The target was a DNA-binding protein from Thermoprotei, or possibly one domain of it: MIPVGAVVLSELARSRGSLLDRELYENVRKVMEAFGVELSRSEFNKILMTLELRGYIRVEGVKRDARIVHLVRIPHHRPHTRQHG

The starting binder was a nanobody, numbered sequentially along its chain: QVQLVESGGGSVQAGGSLRLSCAASGQLSNEYILGWFRQAPGKEREGVAALLPRIRSTYYADSVKGRFTVSLDNAKNTVYLQMNSLKPEDTALYYCAAVRYVSGSSGSSDLKNYWGQGTQVTVSA

Modelled complex:
């Protein structure tokens, strides 16, 4: 299974390190759908929270309820695991 | 446009190894997200392994972790899936897949996805 969090980080890296939340969600969702996986907004939001808690991204609020997601660092190479509780 | 052709499938006894190859007709780059999928008869297709070159990371389904390795040979434009310690439940049709962005913009929603025809792997007890 391709972890959605890895796709998030890859999209940010491709985008010079930041994207609006809406654009990031749409891009990640389309990648996941191309591999046959649906991604809800709710699941995406949980993944962003996890990545931010782990220090990989930072989410910044801007005007009119828009948010920008910034890449902080890429994880050191370790095996993918199911993350979350 | 990229065409993907899998090879390397076959029959093997449990505990054996096989290496699948996925030859691409065009250059694979860090603009791709690459994956191996499999489908057993009567079951839904499932993801087995993925390679995200831009972040230099690989990912595996829990059922194959530690036994399968995905890699990319840029010089040969070929993605590999090394399968060790094979089990009968690994029996399936294996597909190579690639997704790439068709524009250079980070805000682009345009994607192209490519799938191979599949190669059969059969693992006997």
């Amino acid at each position: 299974m391709i972890p959605v969090g890895a796709v998030v980080l890859s999209e940010l890296a491709r985008s010079r390190g930041s994207l609006l939340d809406r654009e990031l969600y749409e891009n990640v969702r389309k990648v996941m759908e191309a591999f046959g996986v649906e991604l809800s907004r709710s699941e995406f939001n949980k993944i962003l929270m996890t990545l931010e808690l782990r220090g990989y991204i930072r989410v910044e609020g801007v005007k009119r309820d828009a948010r920008i997601v910034h890449l902080v660092r890429i994880p050191h190479h370790r095996p993918h695991t199911r993350q979350h509780g | 446009q990229v065409q993907l052709v899998e090879s390397g499938g076959g029959s093997v006894q449990a505990g054996g190894s096989l290496r699948l190859s996925c030859a691409a007709s065009g250059q694979l780059s860090n603009e791709y997200i690459l994956g191996w999928f499999r489908q057993a008869p009567g079951k839904e297709r499932e993801g087995v392994a993925a390679l995200l070159p831009r972040i230099r990371s690989t990912y595996y389904a829990d059922s194959v972790k530690g036994r399968f390795t995905v890699s990319l040979d840029n010089a040969k434009n070929t993605v590999y899936l090394q399968m060790n310690s094979l089990k009968p439940e690994d029996t399936a049709l294996y597909y190579c897949a690639a997704v790439r962005y068709v524009s250079g913009s980070s805000g682009s929603s345009d994607l192209k996805n490519y799938w191979g025809q599949g190669t059969q792997v059969t693992v006997s007890a």

All structures and binding effects described here were computed, and would need to be confirmed by experiment.

The first step introduced p.Ser57Gln into the binder's CDR2, and the variant was predicted to outperform the starting design in binding the target. Ser57 had made no steady contact, whereas Gln57 rested against target Ile74 and His77 and hydrogen-bonded to the backbone of Pro75. The longer polar side chain probably bridged a gap that serine could not. Although binder Leu52 lost contact with target Val7, this variant became the reference, the best design so far and the basis for further mutations.

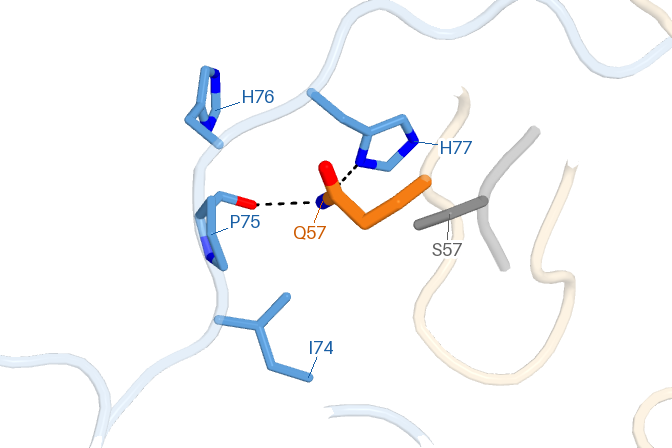
The p.Ser57Gln site, with the old side chain in gray, the new one in orange, and target Ile74, Pro75, His76 and His77 in blue. In every panel, a dashed line is a polar contact in that particular model; the discussion ignores those that don't recur across predictions.

The binder with p.Tyr59Trp, also in CDR2, underperformed the reference in predicted binding. Tyr59 had lain against target Pro3 and Ala6, while tryptophan met Met1, Ile2 and Pro3. Binder Leu52 regained target Val7, but the larger ring seemingly made a poor trade by leaving the helix for the chain's tip. Tyr59 stayed.

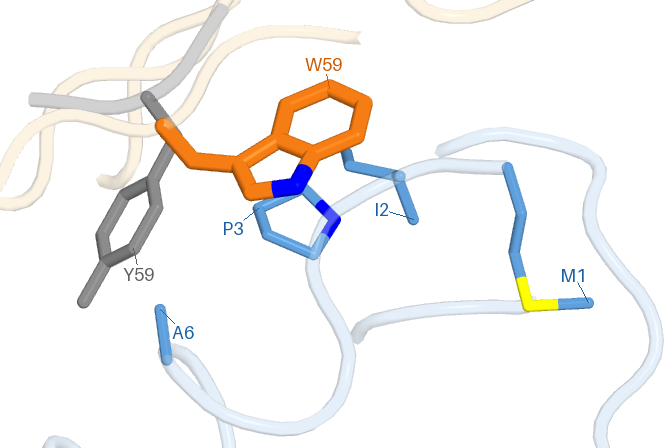
The p.Tyr59Trp site with target Met1, Ile2, Pro3 and Ala6.

Relative to the reference, p.Ser106Phe in CDR3 left the modelled association about the same. Ser106 had only grazed target Ser15, and phenylalanine found no lasting partner. The added hydrophobic surface apparently had nothing to cover, and it was not kept.

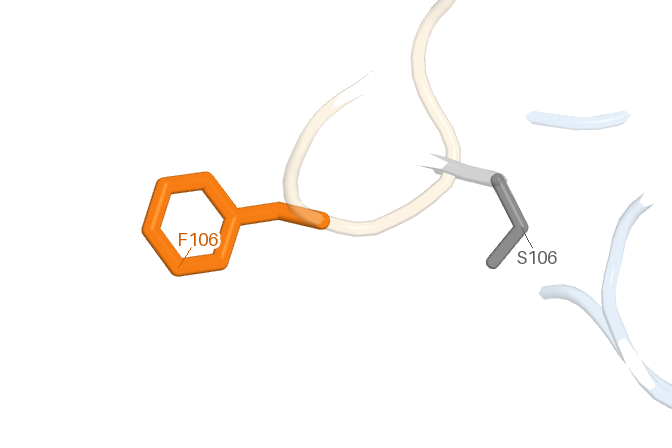
The p.Ser106Phe site, with the old binder laid onto the new pose and no target residue close enough to draw.

With p.Ser108Tyr in CDR3, the binder was expected to bind more avidly than the reference. Ser108 had lacked a steady contact, but the tyrosine lay against target Glu23 and Glu26. Binder Gly107 and Ser109 also gained hydrogen bonds to target Asn27, while binder Asn113 lost one to the backbone of target Ala34. The ring may have settled the loop along this helix. The mutation was carried forward.

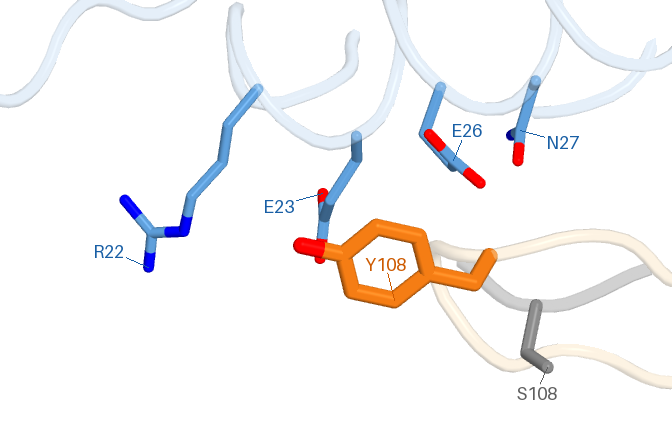
The p.Ser108Tyr site with target Arg22, Glu23, Glu26 and Asn27.

Against the reference, the p.Ile33Thr/p.Arg54Thr/p.Tyr59Trp variant lost heavily on predicted affinity. It could not be placed reliably on the target. Previously, Ile33 in CDR1 had touched target Val31 and Phe35, while in CDR2 Arg54 had met target Ala13 and Arg14, and Tyr59 target Pro3 and Ala6. The small, polar threonines plausibly removed packing on top of an already unfavorable tryptophan, but their shares could not be separated. None was kept.

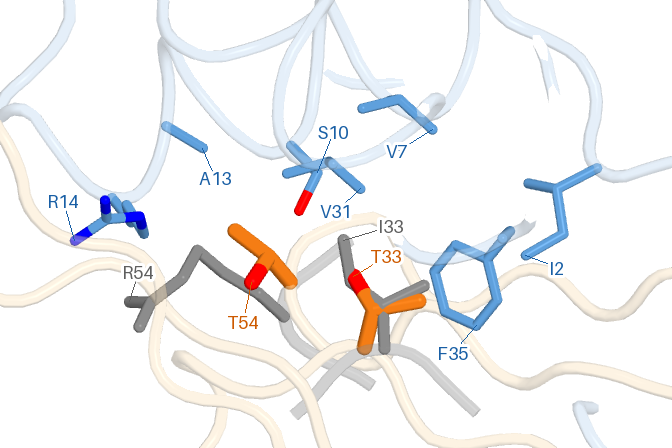
The p.Ile33Thr/p.Arg54Thr sites with target residues including Ala13, Arg14, Val31 and Phe35.

Next came the binder carrying p.Ala50Val/p.Gly107Pro/p.Ser109Tyr, which fell far below the reference in computed binding. In CDR2, position 50 went from brushing target Ile2 to brushing Pro3. In CDR3, Pro107 kept the backbone hydrogen bond to target Asn27 and added contact with Glu23. Binder Tyr109 reached target Arg14 and kept the backbone bond to Lys30, but lacked serine's bonds to Asn27. That loss or a strained loop could have been responsible, and the whole set was dropped.

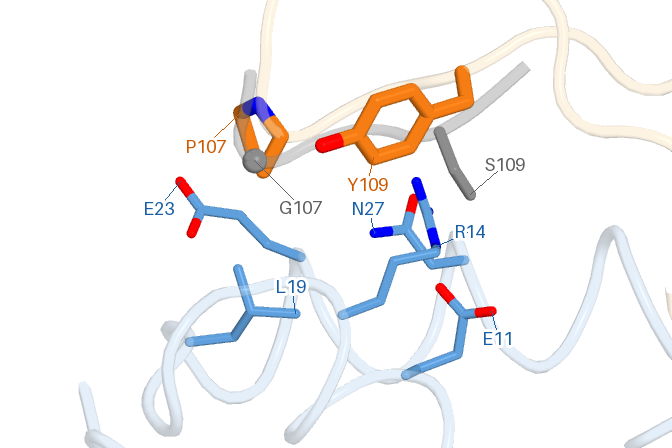
The p.Gly107Pro/p.Ser109Tyr sites with target residues including Arg14, Glu23 and Asn27.

The binder with p.Ala97Asp, at the base of CDR3, was predicted to underperform the reference by a wide margin. Ala97 had sat against target Phe35, and with aspartate no trustworthy complex emerged. Burying a charge beside a hydrophobic ring would mean shedding water with little in return, a likely cause. Alanine remained.

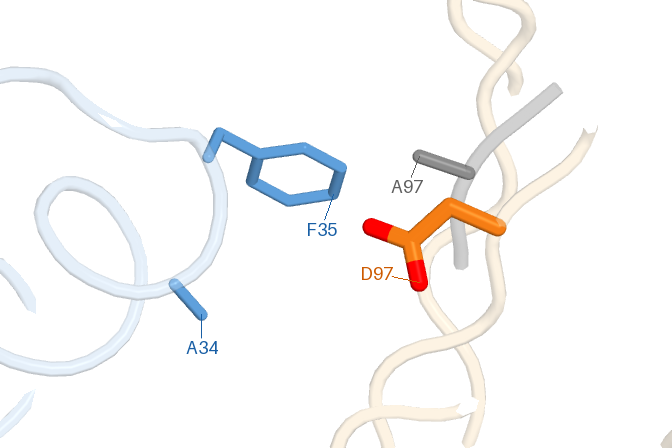
The p.Ala97Asp site with target Ala34 and Phe35.

Relative to the reference, p.Arg54Pro in CDR2 greatly weakened the modelled association. Arginine had leaned on target Ala13 and Arg14, whereas proline met Ser10 and Arg14. CDR3 gained contacts with target Arg14 and Arg22, but binder Phe37, Gly47 and Ala97 lost theirs with target Ile2, Met1 and Phe35, respectively. Such scattered changes suggested that proline's constrained backbone shifted the whole fit. Arg54 was retained.

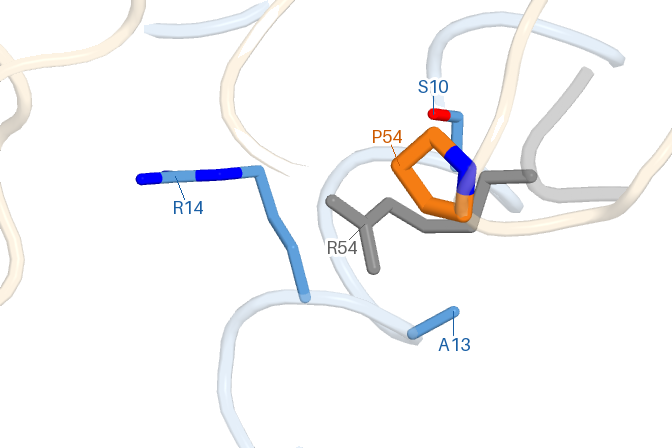
The p.Arg54Pro site with target Ser10, Ala13 and Arg14.

With p.Leu52Ile in CDR2, the binder was expected to hold the target more avidly than the reference did. Both isomers touched target Ala6, and the only addition was packing between binder Ser109 and target Asn27. The contacts therefore did little to explain the gain. Ile52 entered the reference.

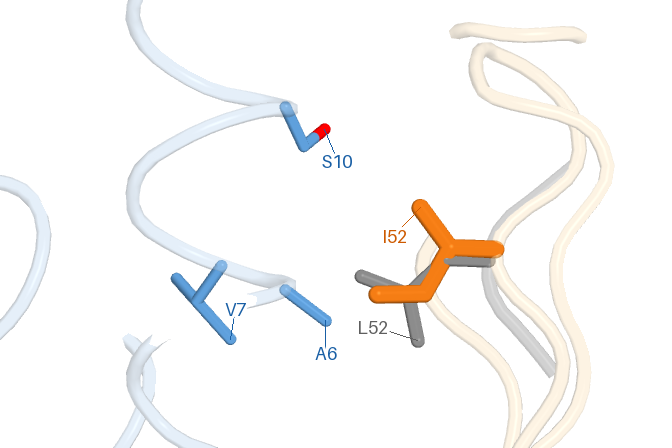
The p.Leu52Ile site with target Ala6, Val7 and Ser10.

Against that reference, the p.Ile52Phe/p.Tyr101Pro/p.Leu111Val variant won on predicted affinity. Phe52 extended the contact with target Ala6 to Pro3 and Val7, a nonpolar patch suited to a ring. In CDR3, Pro101 stayed against target Glu11 and Arg14 but gave up tyrosine's hydrogen bond to Glu11 and its contact with Val31. Binder Val111 kept leucine's partners, target Lys30 and Val31.

Elsewhere, binder Val99 gained target Val31 and Ala34, while binder Ile33 let go of Val31. Target Arg14 exchanged a salt bridge with binder Glu31 for a hydrogen bond with binder Ser103, and escaped the like charge of binder Arg54. No single mutation could be credited, and all three were carried forward.

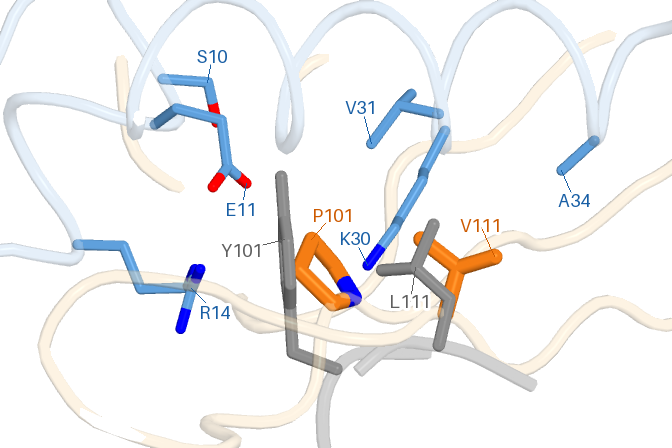
The p.Tyr101Pro/p.Leu111Val sites with target residues including Glu11, Arg14, Lys30 and Val31.

The following step gave a binder carrying p.Pro53Leu/p.Ile55Asn/p.Tyr59Met, which greatly underperformed the reference in computed binding. No dependable arrangement with the target was found. Of these CDR2 residues, Pro53 had made no steady contact, but Ile55 had nestled among target Ala6, Leu9, Ser10 and Ile74, and Tyr59 had covered target Pro3 and Ala6. A polar asparagine in that largely hydrophobic niche was one suspect, alongside altered loop shape and the missing ring. The set was discarded.

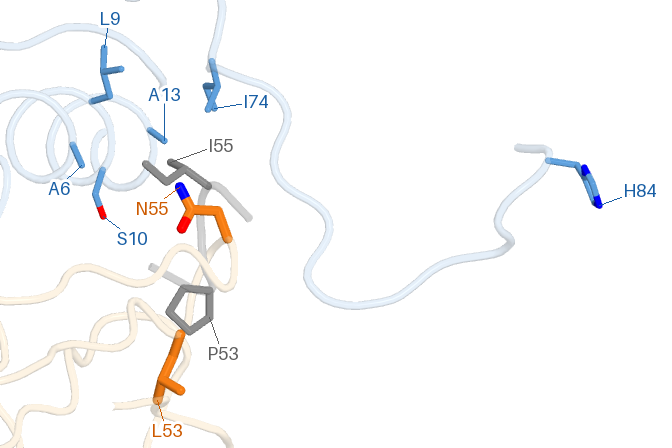
The p.Pro53Leu/p.Ile55Asn sites with target residues including Ala6, Leu9, Ser10 and Ile74.

The binder with p.Val111Ala in CDR3 roughly matched the reference in predicted binding. Alanine still reached target Lys30 and Val31, as valine and leucine had, so this contact appeared to need little bulk. The reference kept Val111.

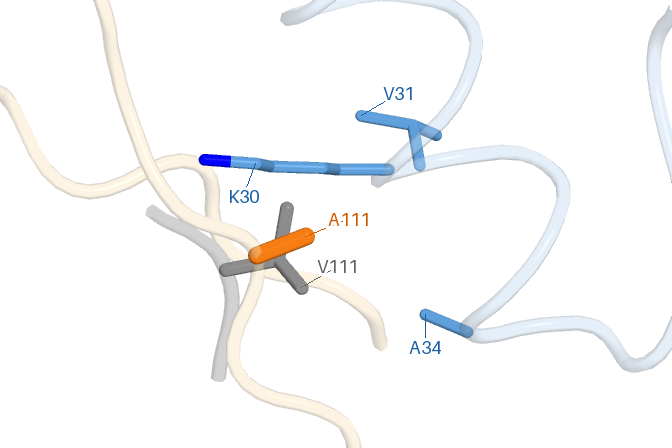
The p.Val111Ala site with target Lys30, Val31 and Ala34.

Relative to the reference, p.Val99Leu in CDR3 weakened the modelled association. Both side chains met target Val31, Ala34 and Phe35, but with leucine present, binder Ala97 lost its contact with Phe35. The extra length may have overfilled a snug space and held the neighbor away. Val99 stayed.

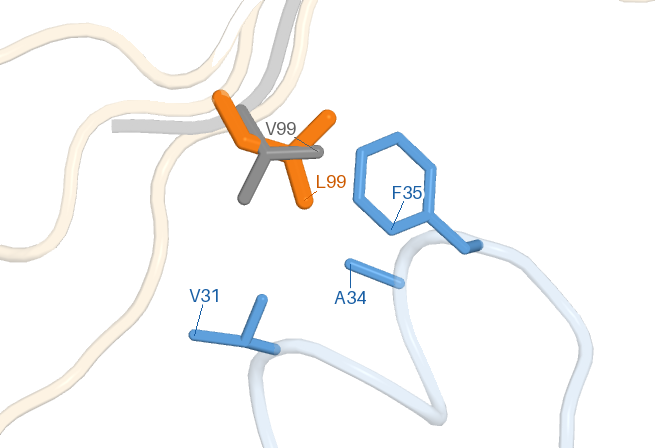
The p.Val99Leu site with target Val31, Ala34 and Phe35.

With p.Ser106Ala in CDR3, the binder was expected to bind about as avidly as the reference. Ser106 by then donated a hydrogen bond to target Glu23, which alanine merely skimmed. The bond seemed to be worth little, perhaps because water could satisfy the glutamate equally well. The reference was unchanged.

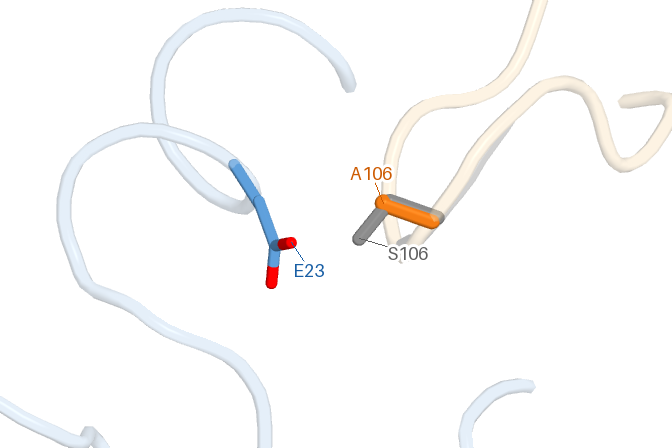
The p.Ser106Ala site with target Glu23.

Against the reference, the p.Tyr108Asn variant lost on predicted affinity. The CDR3 tyrosine had spanned target Arg22, Glu23 and Glu26, whereas asparagine made no lasting contact. Binder Val99, Ser103 and Gly107 also lost interactions with target Val31, Arg14 and Asn27, respectively. This supported the idea that the ring steadied the wider loop, and Tyr108 was retained.

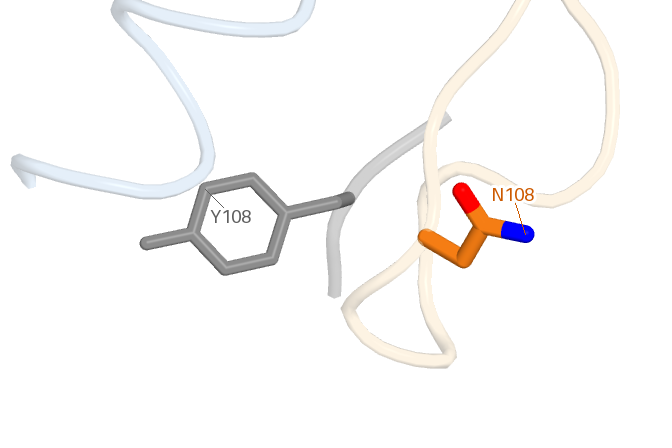
The p.Tyr108Asn site, with the old binder laid onto the new pose and no target residue close enough to draw.

Another step produced the binder carrying p.Ile55Tyr in CDR2, which fell far short of the reference in computed binding. Of isoleucine's partners, target Ala6, Leu9, Ser10 and Ile74, tyrosine kept only Ile74. Binder Arg54 also parted from target Ala13 and Arg14, and binder Gln57 lost its packing against target Pro75. The ring was probably too large for the niche and displaced the loop. Ile55 remained.

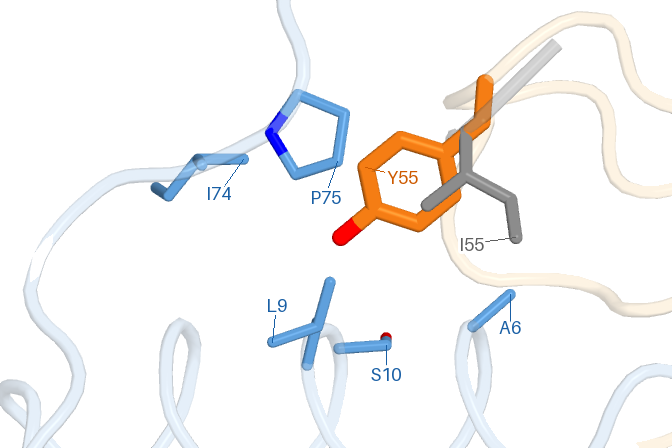
The p.Ile55Tyr site, with the old binder laid onto the new pose, beside target Ala6, Leu9, Ser10, Ile74 and Pro75.

The binder with p.Arg56His in CDR2 was predicted to roughly match the reference. Neither side chain engaged the target steadily, which presumably made the change in size and charge unimportant. It was not adopted.

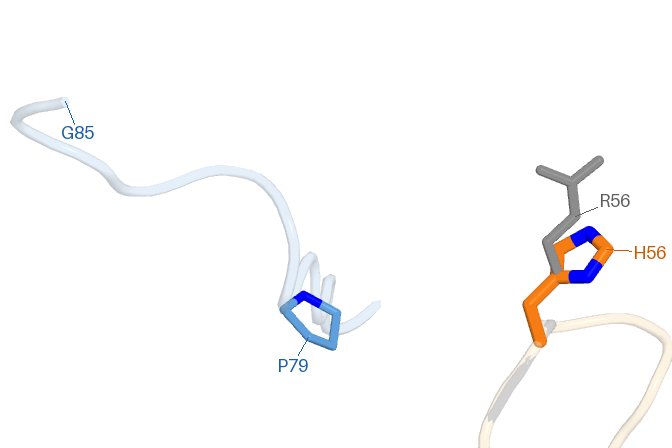
The p.Arg56His site with target Pro79 and Gly85.

The best design overall carried p.Leu52Phe/p.Ser57Gln/p.Tyr101Pro/p.Ser108Tyr/p.Leu111Val. It had a confidently modelled interface and was predicted to bind far better than the starting nanobody. Its sequence was: QVQLVESGGGSVQAGGSLRLSCAASGQLSNEYILGWFRQAPGKEREGVAALFPRIRQTYYADSVKGRFTVSLDNAKNTVYLQMNSLKPEDTALYYCAAVRPVSGSSGYSDVKNYWGQGTQVTVSA

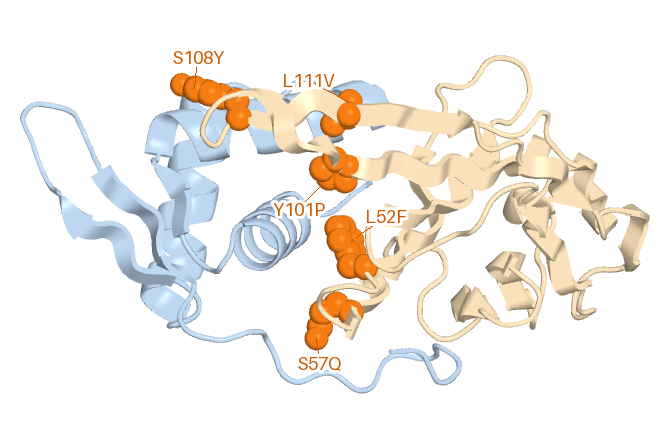
The final complex, with the target in pale blue, the binder in pale orange, and side chains that differ from the start as orange spheres.

Overall, the predictions favored closely fitted hydrophobic side chains on two target surfaces. For the patch formed by target Pro3 to Ser10 and Ile74, they favored isoleucine at binder position 55 and tyrosine at 59, with Arg54 alongside and Gln57 reaching the target backbone. Position 52 suited isoleucine or, in combination with other mutations, phenylalanine. Around target Val31, Ala34 and Phe35, they favored compact, nonpolar Ala97 and Val99 in the binder, accompanied by Ile33, Phe37 and Trp115. Along target Arg22 to Lys30, the preferred binder had an aromatic Tyr108, flanked by hydrogen bonds from Gly107 and Ser109.

Binder positions 56, 106 and 111 tolerated the replacements tried. The predictions argued against a negative charge at 97, proline at 54, larger side chains at 55, 59 or 99, and a small polar residue at 108.